# Fitting a nanobody to the helices of a DUF3253 protein

This site on a DUF3253 domain-containing protein poses a mixed chemical problem. Its helices carry greasy side chains such as L24, L34, V38 and V41, with polar Q37 among them and backbone hydrogen-bonding groups at the start of the chain. A binder has to accommodate both kinds of surface.

Target sequence: MIRHLLAQRRPEQSICPSEVARALSDDAAVWRSLMPQVRTVAAAAAGRGLVRITQQGRTVDPATARGPIRLMRGPHFD

Starting nanobody: QVQLQESGGGLVQAGGSLRLSCAASGSIDDDTTTGWYRQAPGKQREFVAISYADLTGYAGSVKGRFTISRDNAKNTVYLQMNSLEPEDTAVYYCNVKIDGRSYWGQGTQVTVSA

Backbone model:
């Protein structure tokens, strides 16, 4: 899912975690409940280099980042 | 083109368990989204469970009783259903999303008797 959503974007573009959750379920109660797990999946994907986790356009460490994050293509996306 | 085949449905008494299987004709991996939906007579199809990588999600009515899982080596998705209730009676459908396309099985009937 994350790879699919990022592949639809230009390489410099980002997505938010809620776009991933809404792509998994169109039920608002369900996709909101998935948000903590989506962040965990994104952090694991960042550890494998599939994605970069960013704030204000800068790559951040998902273990210490606070506040809204974005997902971008990582160095091993392809 | 992915084809899905559900199996494992049947008749079971309330409190019983069933395990549904969904065999996919194509490769599934951790980027593949898999899910289960159900439709009772006279009702709309409703969400039951979803799996994506290590993420799992459940409808509130089945949380704690149902478990979605997958075996990527066998291209198979499972739904373990425990503590079944008569209101769980429905046709259960497997869903797989690959590259933004949804694929659906034909469904398997689950009937829970009081």
């Amino acid at each position: 899912m994350i790879r699919h959503l990022l592949a639809q974007r230009r390489p410099e573009q980002s997505i938010c975690p809620s776009e991933v959750a809404r792509a998994l379920s169109d039920d608002a109660a369900v996709w909101r409940s998935l948000m903590p797990q989506v962040r965990t999946v994104a952090a694991a994907a960042a550890g494998r280099g599939l994605v970069r986790i960013t704030q204000q356009g800068r790559t951040v460490d998902p273990a210490t980042a606070r506040g809204p994050i974005r997902l971008m293509r990582g160095p091993h996306f392809d | 083109q992915v084809q899905l085949q559900e199996s494992g449905g049947g008749l079971v008494q309330a409190g019983g368990s069933l395990r549904l299987s969904c065999a996919a004709s194509g490769s599934i991996d951790d980027d593949t989204t898999t899910g289960w939906y159900r439709q009772a007579p006279g009702k709309q199809r409703e969400f039951v469970a979803i799996s994506y990588a290590d993420l799992t999600g459940y409808a509130g009515s089945v949380k704690g009783r149902f478990t979605i899982s997958r075996d990527n080596a066998k291209n198979t998705v499972y739904l373990q259903m425990n503590s079944l209730e008569p209101e769980d009676t429905a046709v259960y459908y497997c869903n797989v999303k690959i590259d933004g396309r949804s694929y659906w099985g034909q469904g398997t009937q689950v009937t829970v008797s009081a």

All structures and changes in binding here come from computation, not measurement. Residues are numbered sequentially along each chain, without an antibody numbering scheme. Each design makes one edit to the nanobody and is compared with the reference, the best design so far, initially the starting sequence.

## Around the target's L24

What does L to K at position 55 do?

Prediction: The design comes out far behind. In CDR2, L55 rests against the target's L24, L34, Q37 and V38, whereas the lysine design has no reliable pose. Burying a charge in this mostly nonpolar patch is probably costly.

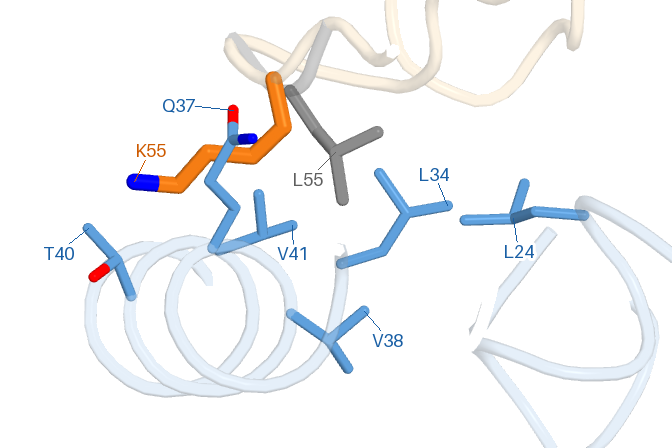
L to K at position 55, overlaid on the reference pose near target L24, L34, Q37 and V38, with the old side chain gray, the new one orange and target residues blue. These views use one predicted model apiece and draw its polar contacts as dashes; the text follows the consensus of the predictions, so the two can differ.

How does T to Y at position 33 fare?

Prediction: Binding is much weaker. This CDR1 threonine touches the target's L24, and with tyrosine the complex cannot be placed with confidence. The ring may be too bulky.

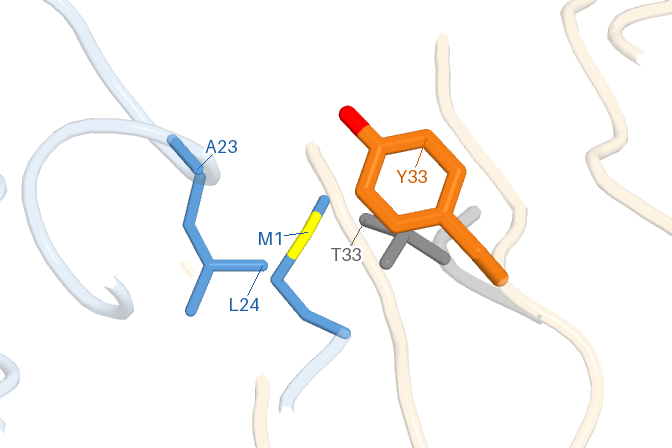
T to Y at position 33, with target M1, A23 and L24.

And T to L at position 33?

Prediction: This design also falls far behind, with no dependable pose. Leucine is a chemical match for the target's L24, so the two results suggest a need for threonine's compact shape, or possibly its hydroxyl.

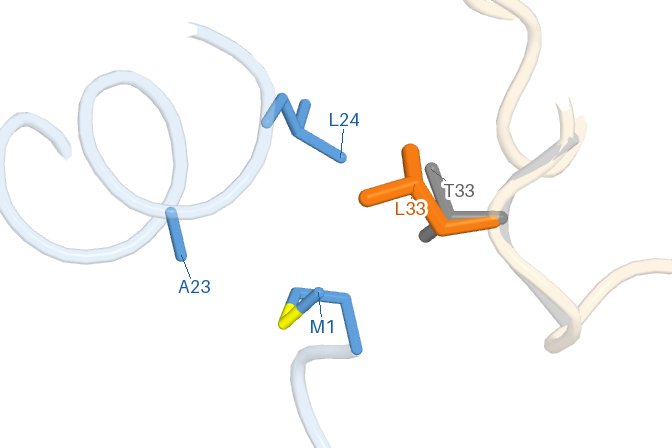
T to L at position 33, overlaid on the reference pose near target M1, A23 and L24.

What follows from Y to W at position 52?

Prediction: Binding weakens sharply. Y52 in CDR2 lies against the target's M1, I2 and L24 and hydrogen-bonds to the backbone of M1 and I2. Tryptophan leaves the pose uncertain, plausibly because it is larger and lacks the hydroxyl.

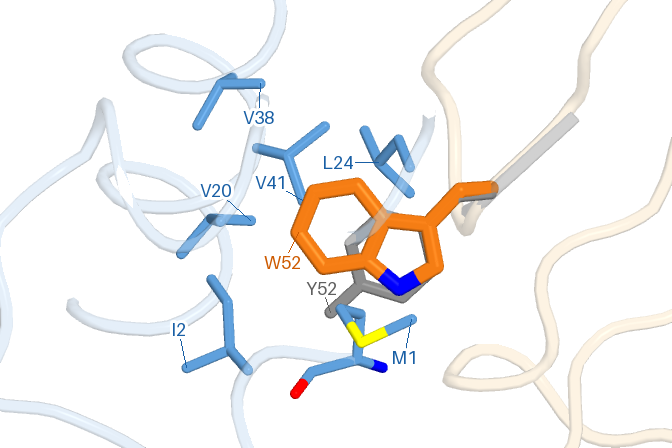
Y to W at position 52, with target residues including M1, I2 and L24.

## CDR3 and the target's H4

What about D to N at position 99?

Prediction: Binding is essentially unchanged, and the reference keeps aspartate. Either residue only grazes the target's H4, so the negative charge seems to contribute little.

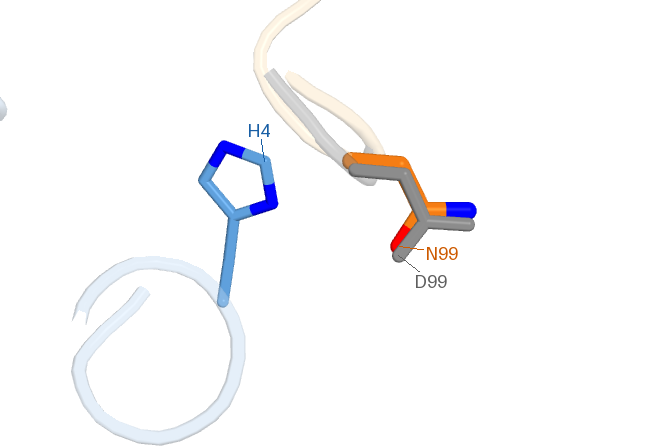
D to N at position 99, with target H4.

## CDR2 and CDR1 against the helices

Where does L to M at position 55 leave the design?

Prediction: It comes out behind. Methionine keeps leucine's partners and also reaches the target's V41, while the nanobody's D31 gains packing on M1 and hydrogen bonds to the backbone of I2 and R3. These gains do not explain the loss, but branched leucine may fit better than a flexible chain.

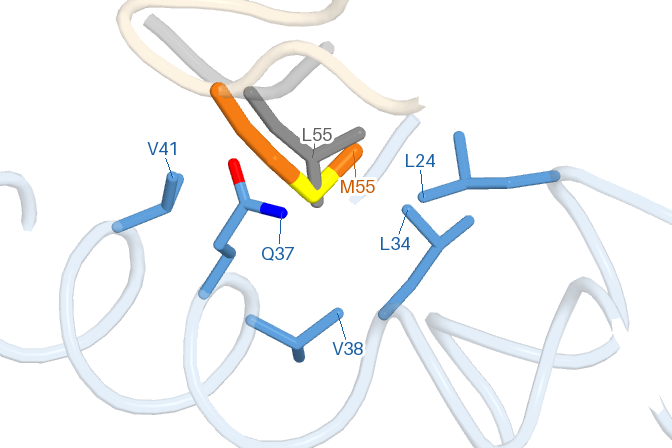
L to M at position 55, with target L24, L34, Q37, V38 and V41.

What is the effect of I to V at position 50?

Prediction: Binding is stronger, and this design becomes the reference. The shorter CDR2 side chain still meets the target's L24. The nanobody's framework residue F47 now also reaches target S25, and its Y52 reaches V41, suggesting that the trim lets the surfaces settle closer.

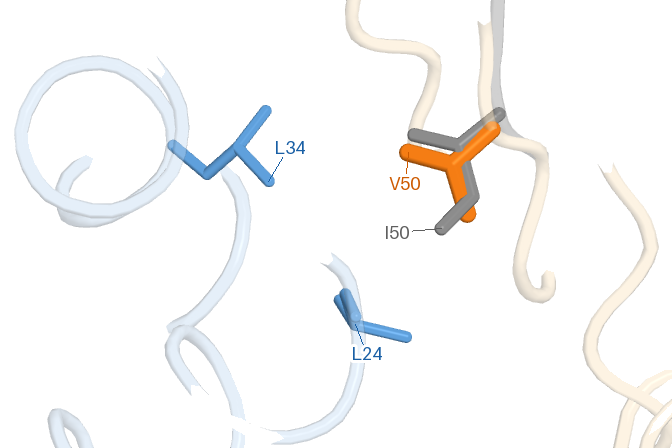
I to V at position 50, with target L24 and L34.

How does D to L at position 31 compare?

Prediction: It lands far behind. D31 in CDR1 hydrogen-bonds to the backbone of the target's M1, through both its main chain and its side chain. Leucine's side chain cannot do this, which may be why no convincing pose emerges.

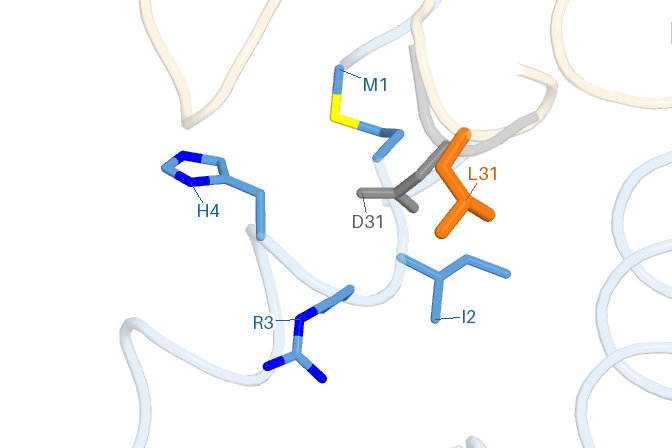
D to L at position 31, overlaid on the reference pose near target M1, I2, R3 and H4.

What happens with G to S at position 57?

Prediction: Binding is far weaker. This CDR2 glycine only brushes the target's L34, yet serine leaves the placement in doubt. There may be no room for a side chain, or the loop may need glycine's backbone freedom.

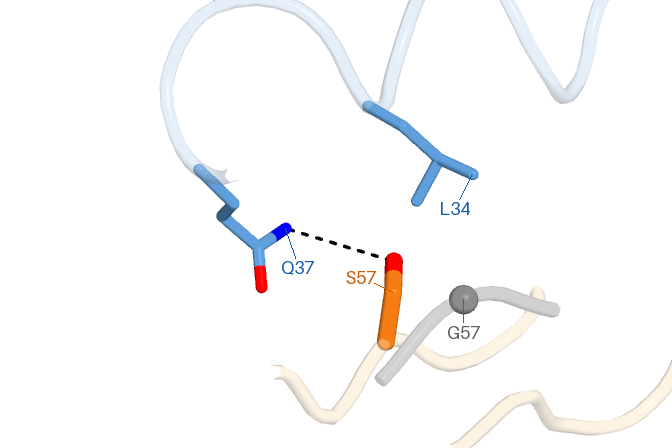
G to S at position 57, with target L34 and Q37.

What does D to T at position 54 bring?

Prediction: The design comes out ahead and is the new reference, carrying V50 and T54. At the edge of the CDR2 contact, aspartate skims the target's Q37, and threonine skims V41 as well. Such light contacts explain little, though a small neutral residue may suit this greasy border better than a charge.

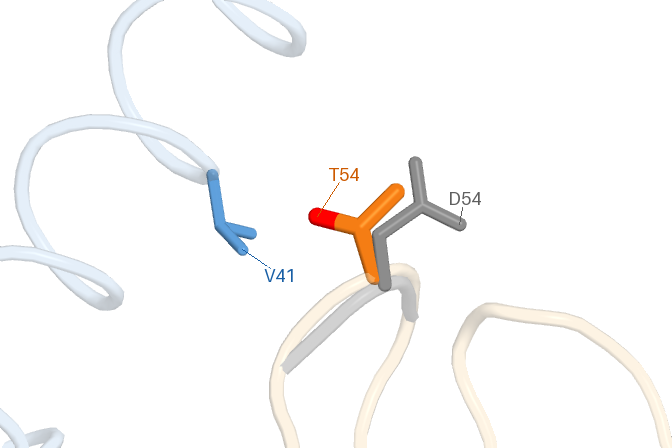
D to T at position 54, with target V41.

## The CDR3 edge

How does G to Y at position 100 turn out?

Prediction: Binding is weaker. Glycine hardly meets the target's H4, whereas tyrosine packs against H4 and Q8 and adds a hydrogen bond from its backbone to H4. The added contacts do not account for the result; losing glycine's flexibility might.

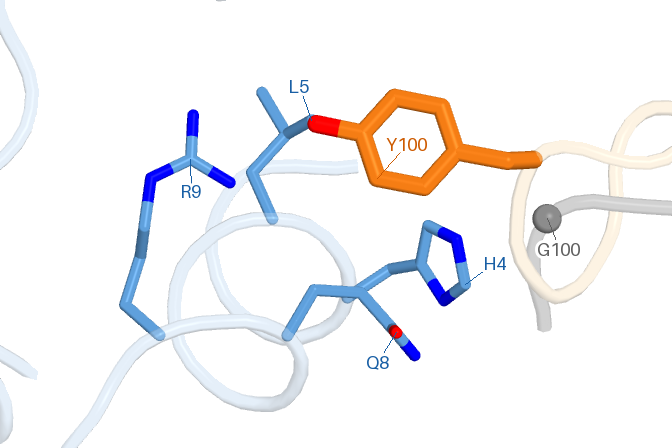
G to Y at position 100, with target H4, L5, Q8 and R9.

And D to L at position 99?

Prediction: This design falls behind. Contact with the target's H4 stays marginal, and the nanobody's D31 gains a salt bridge to R3, so contacts offer no clear cause. Since asparagine is tolerated, the position may simply prefer a polar residue.

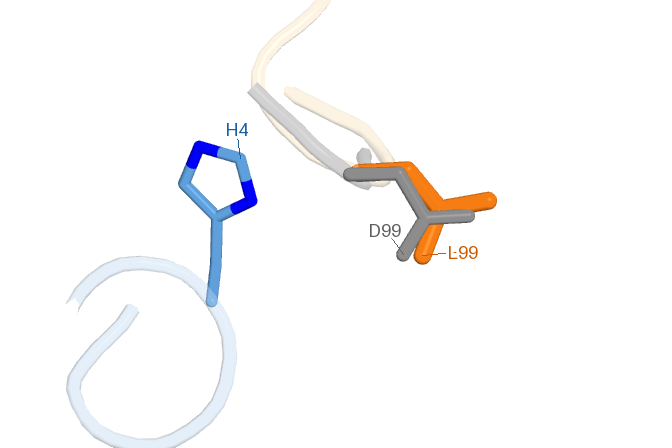
D to L at position 99, with target H4.

## Along CDR2

What comes of T to L at position 54?

Prediction: Binding drops. Leucine still grazes the target's Q37 but loses threonine's light touch on V41. Threonine beats both aspartate and leucine, which suggests that small size matters along with neutrality.

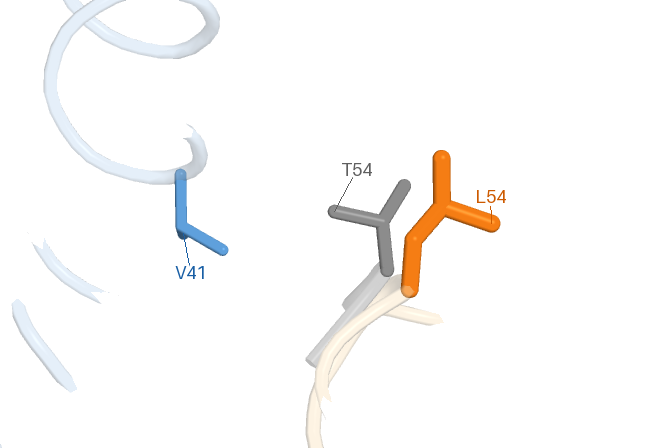
T to L at position 54, with target V41.

What does L to M at position 55 do alongside V50 and T54?

Prediction: The design finishes far behind. Methionine again adds the target's V41 to leucine's contacts, but the nanobody's Y52 loses its own contact with V41. The two side chains may be competing for space.

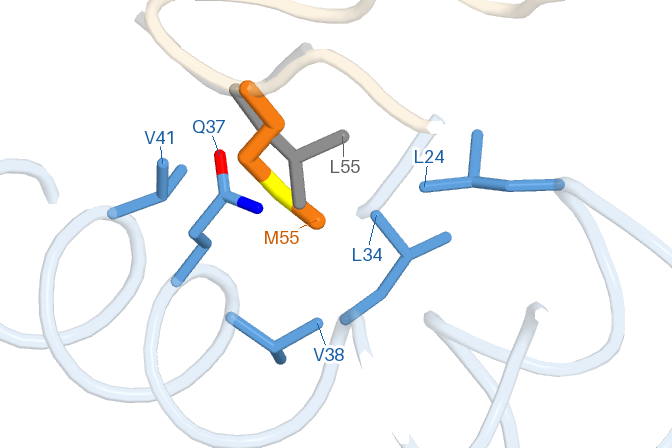
L to M at position 55, with target L24, L34, Q37, V38 and V41.

What about Y to F at position 58?

Prediction: The two designs are about level, and tyrosine stays. Both rings make only glancing contact with the target's V30, so the hydroxyl appears dispensable.

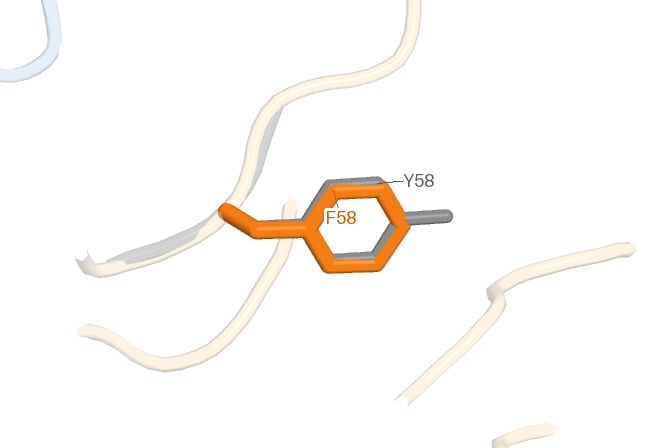
Y to F at position 58, with no target residue close enough to be drawn.

How does L to N at position 55 fare?

Prediction: Binding is much weaker. Leucine's packing against the target's L24, L34, Q37 and V38 gives way to an uncertain pose. Asparagine is similar in size and uncharged, so polarity is the likely problem.

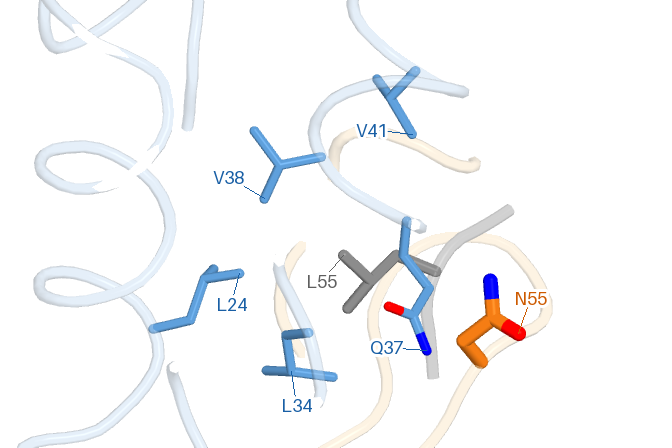
L to N at position 55, with target L24, L34, Q37, V38 and V41.

And L to D at position 55?

Prediction: It too trails by a wide margin, with no trustworthy pose. A carboxylate would have to shed water to occupy leucine's place, and the target's L24, L34 and V38 offer nothing in return.

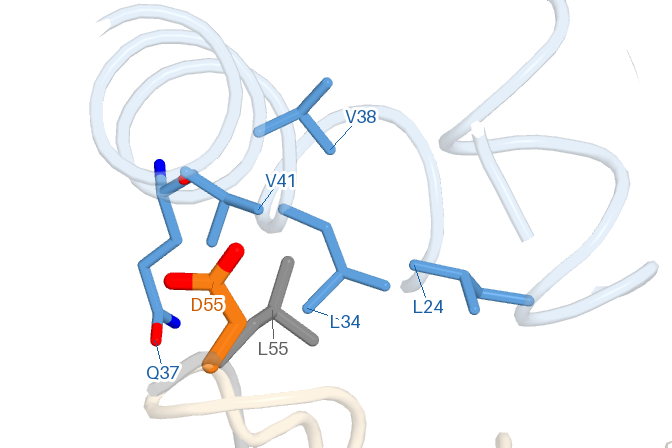
L to D at position 55, overlaid on the reference pose near target L24, L34, Q37, V38 and V41.

What is the result of G to L at position 57?

Prediction: Binding falls steeply. Glycine's slight contact with the target's L34 is replaced by a complex that cannot be modelled reliably. Polar serine and greasy leucine both lose, pointing to space or backbone shape as the constraint.

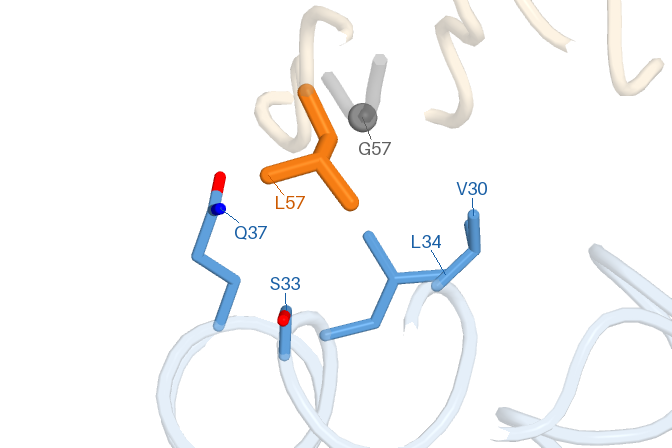
G to L at position 57, with target V30, S33, L34 and Q37.

## The start of the target chain

What does D to E at position 31 change?

Prediction: Binding is stronger, and the edit joins the reference. Glutamate keeps the hydrogen bonds to the target's M1, adds others to the backbone of I2 and R3, and packs against R3. The first turn of a helix has unpaired backbone NH groups, and the longer side chain probably presents its carboxylate to them more effectively.

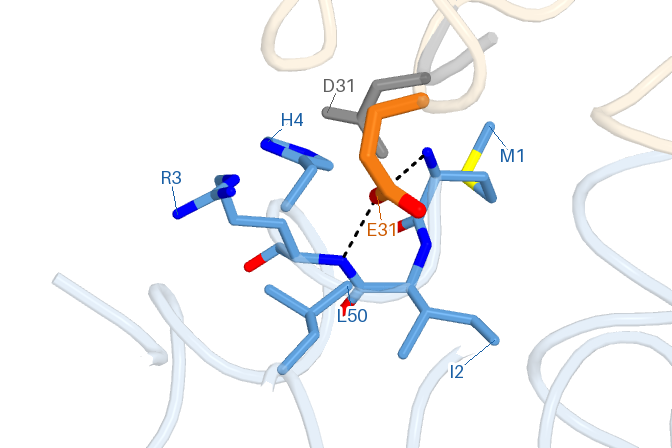
D to E at position 31, with target M1, I2, R3, H4 and L50.

## What the target wants

The best design overall combines I to V at position 50, D to T at position 54 and D to E at position 31. It comes out far ahead of the starting nanobody in the prediction, with a confidently modelled interface.

Final nanobody: QVQLQESGGGLVQAGGSLRLSCAASGSIDDETTTGWYRQAPGKQREFVAVSYATLTGYAGSVKGRFTISRDNAKNTVYLQMNSLEPEDTAVYYCNVKIDGRSYWGQGTQVTVSA

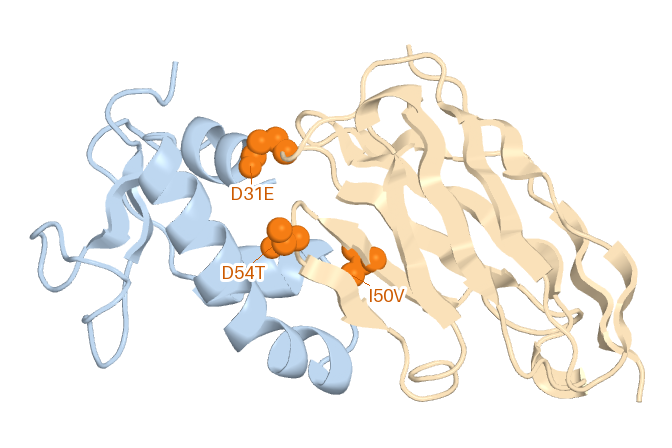
The whole final complex, with the target pale blue, the nanobody pale orange and the side chains that differ from the start as orange spheres.

The predictions favor a closely fitted, mostly nonpolar center. On the nanobody, that means leucine at 55 against the target's L24, L34, Q37 and V38, compact threonine at 33 and valine at 50 beside L24, and tyrosine at 52 to combine packing with a hydrogen bond to the I2 backbone. They also favor glutamate at 31 facing the start of the target's helix, small neutral threonine at 54, and glycine at 57 and 100. The nanobody's F47, A53 and T56 contact the target too, but are untested.

The edges allow some freedom, with asparagine tolerated at 99 and phenylalanine at 58. The predictions disfavor polar residues or methionine at 55, extra bulk at 33, 52, 57 or 100, and leucine at 31, 54 or 99. Added contacts alone do not guarantee stronger predicted binding at this site.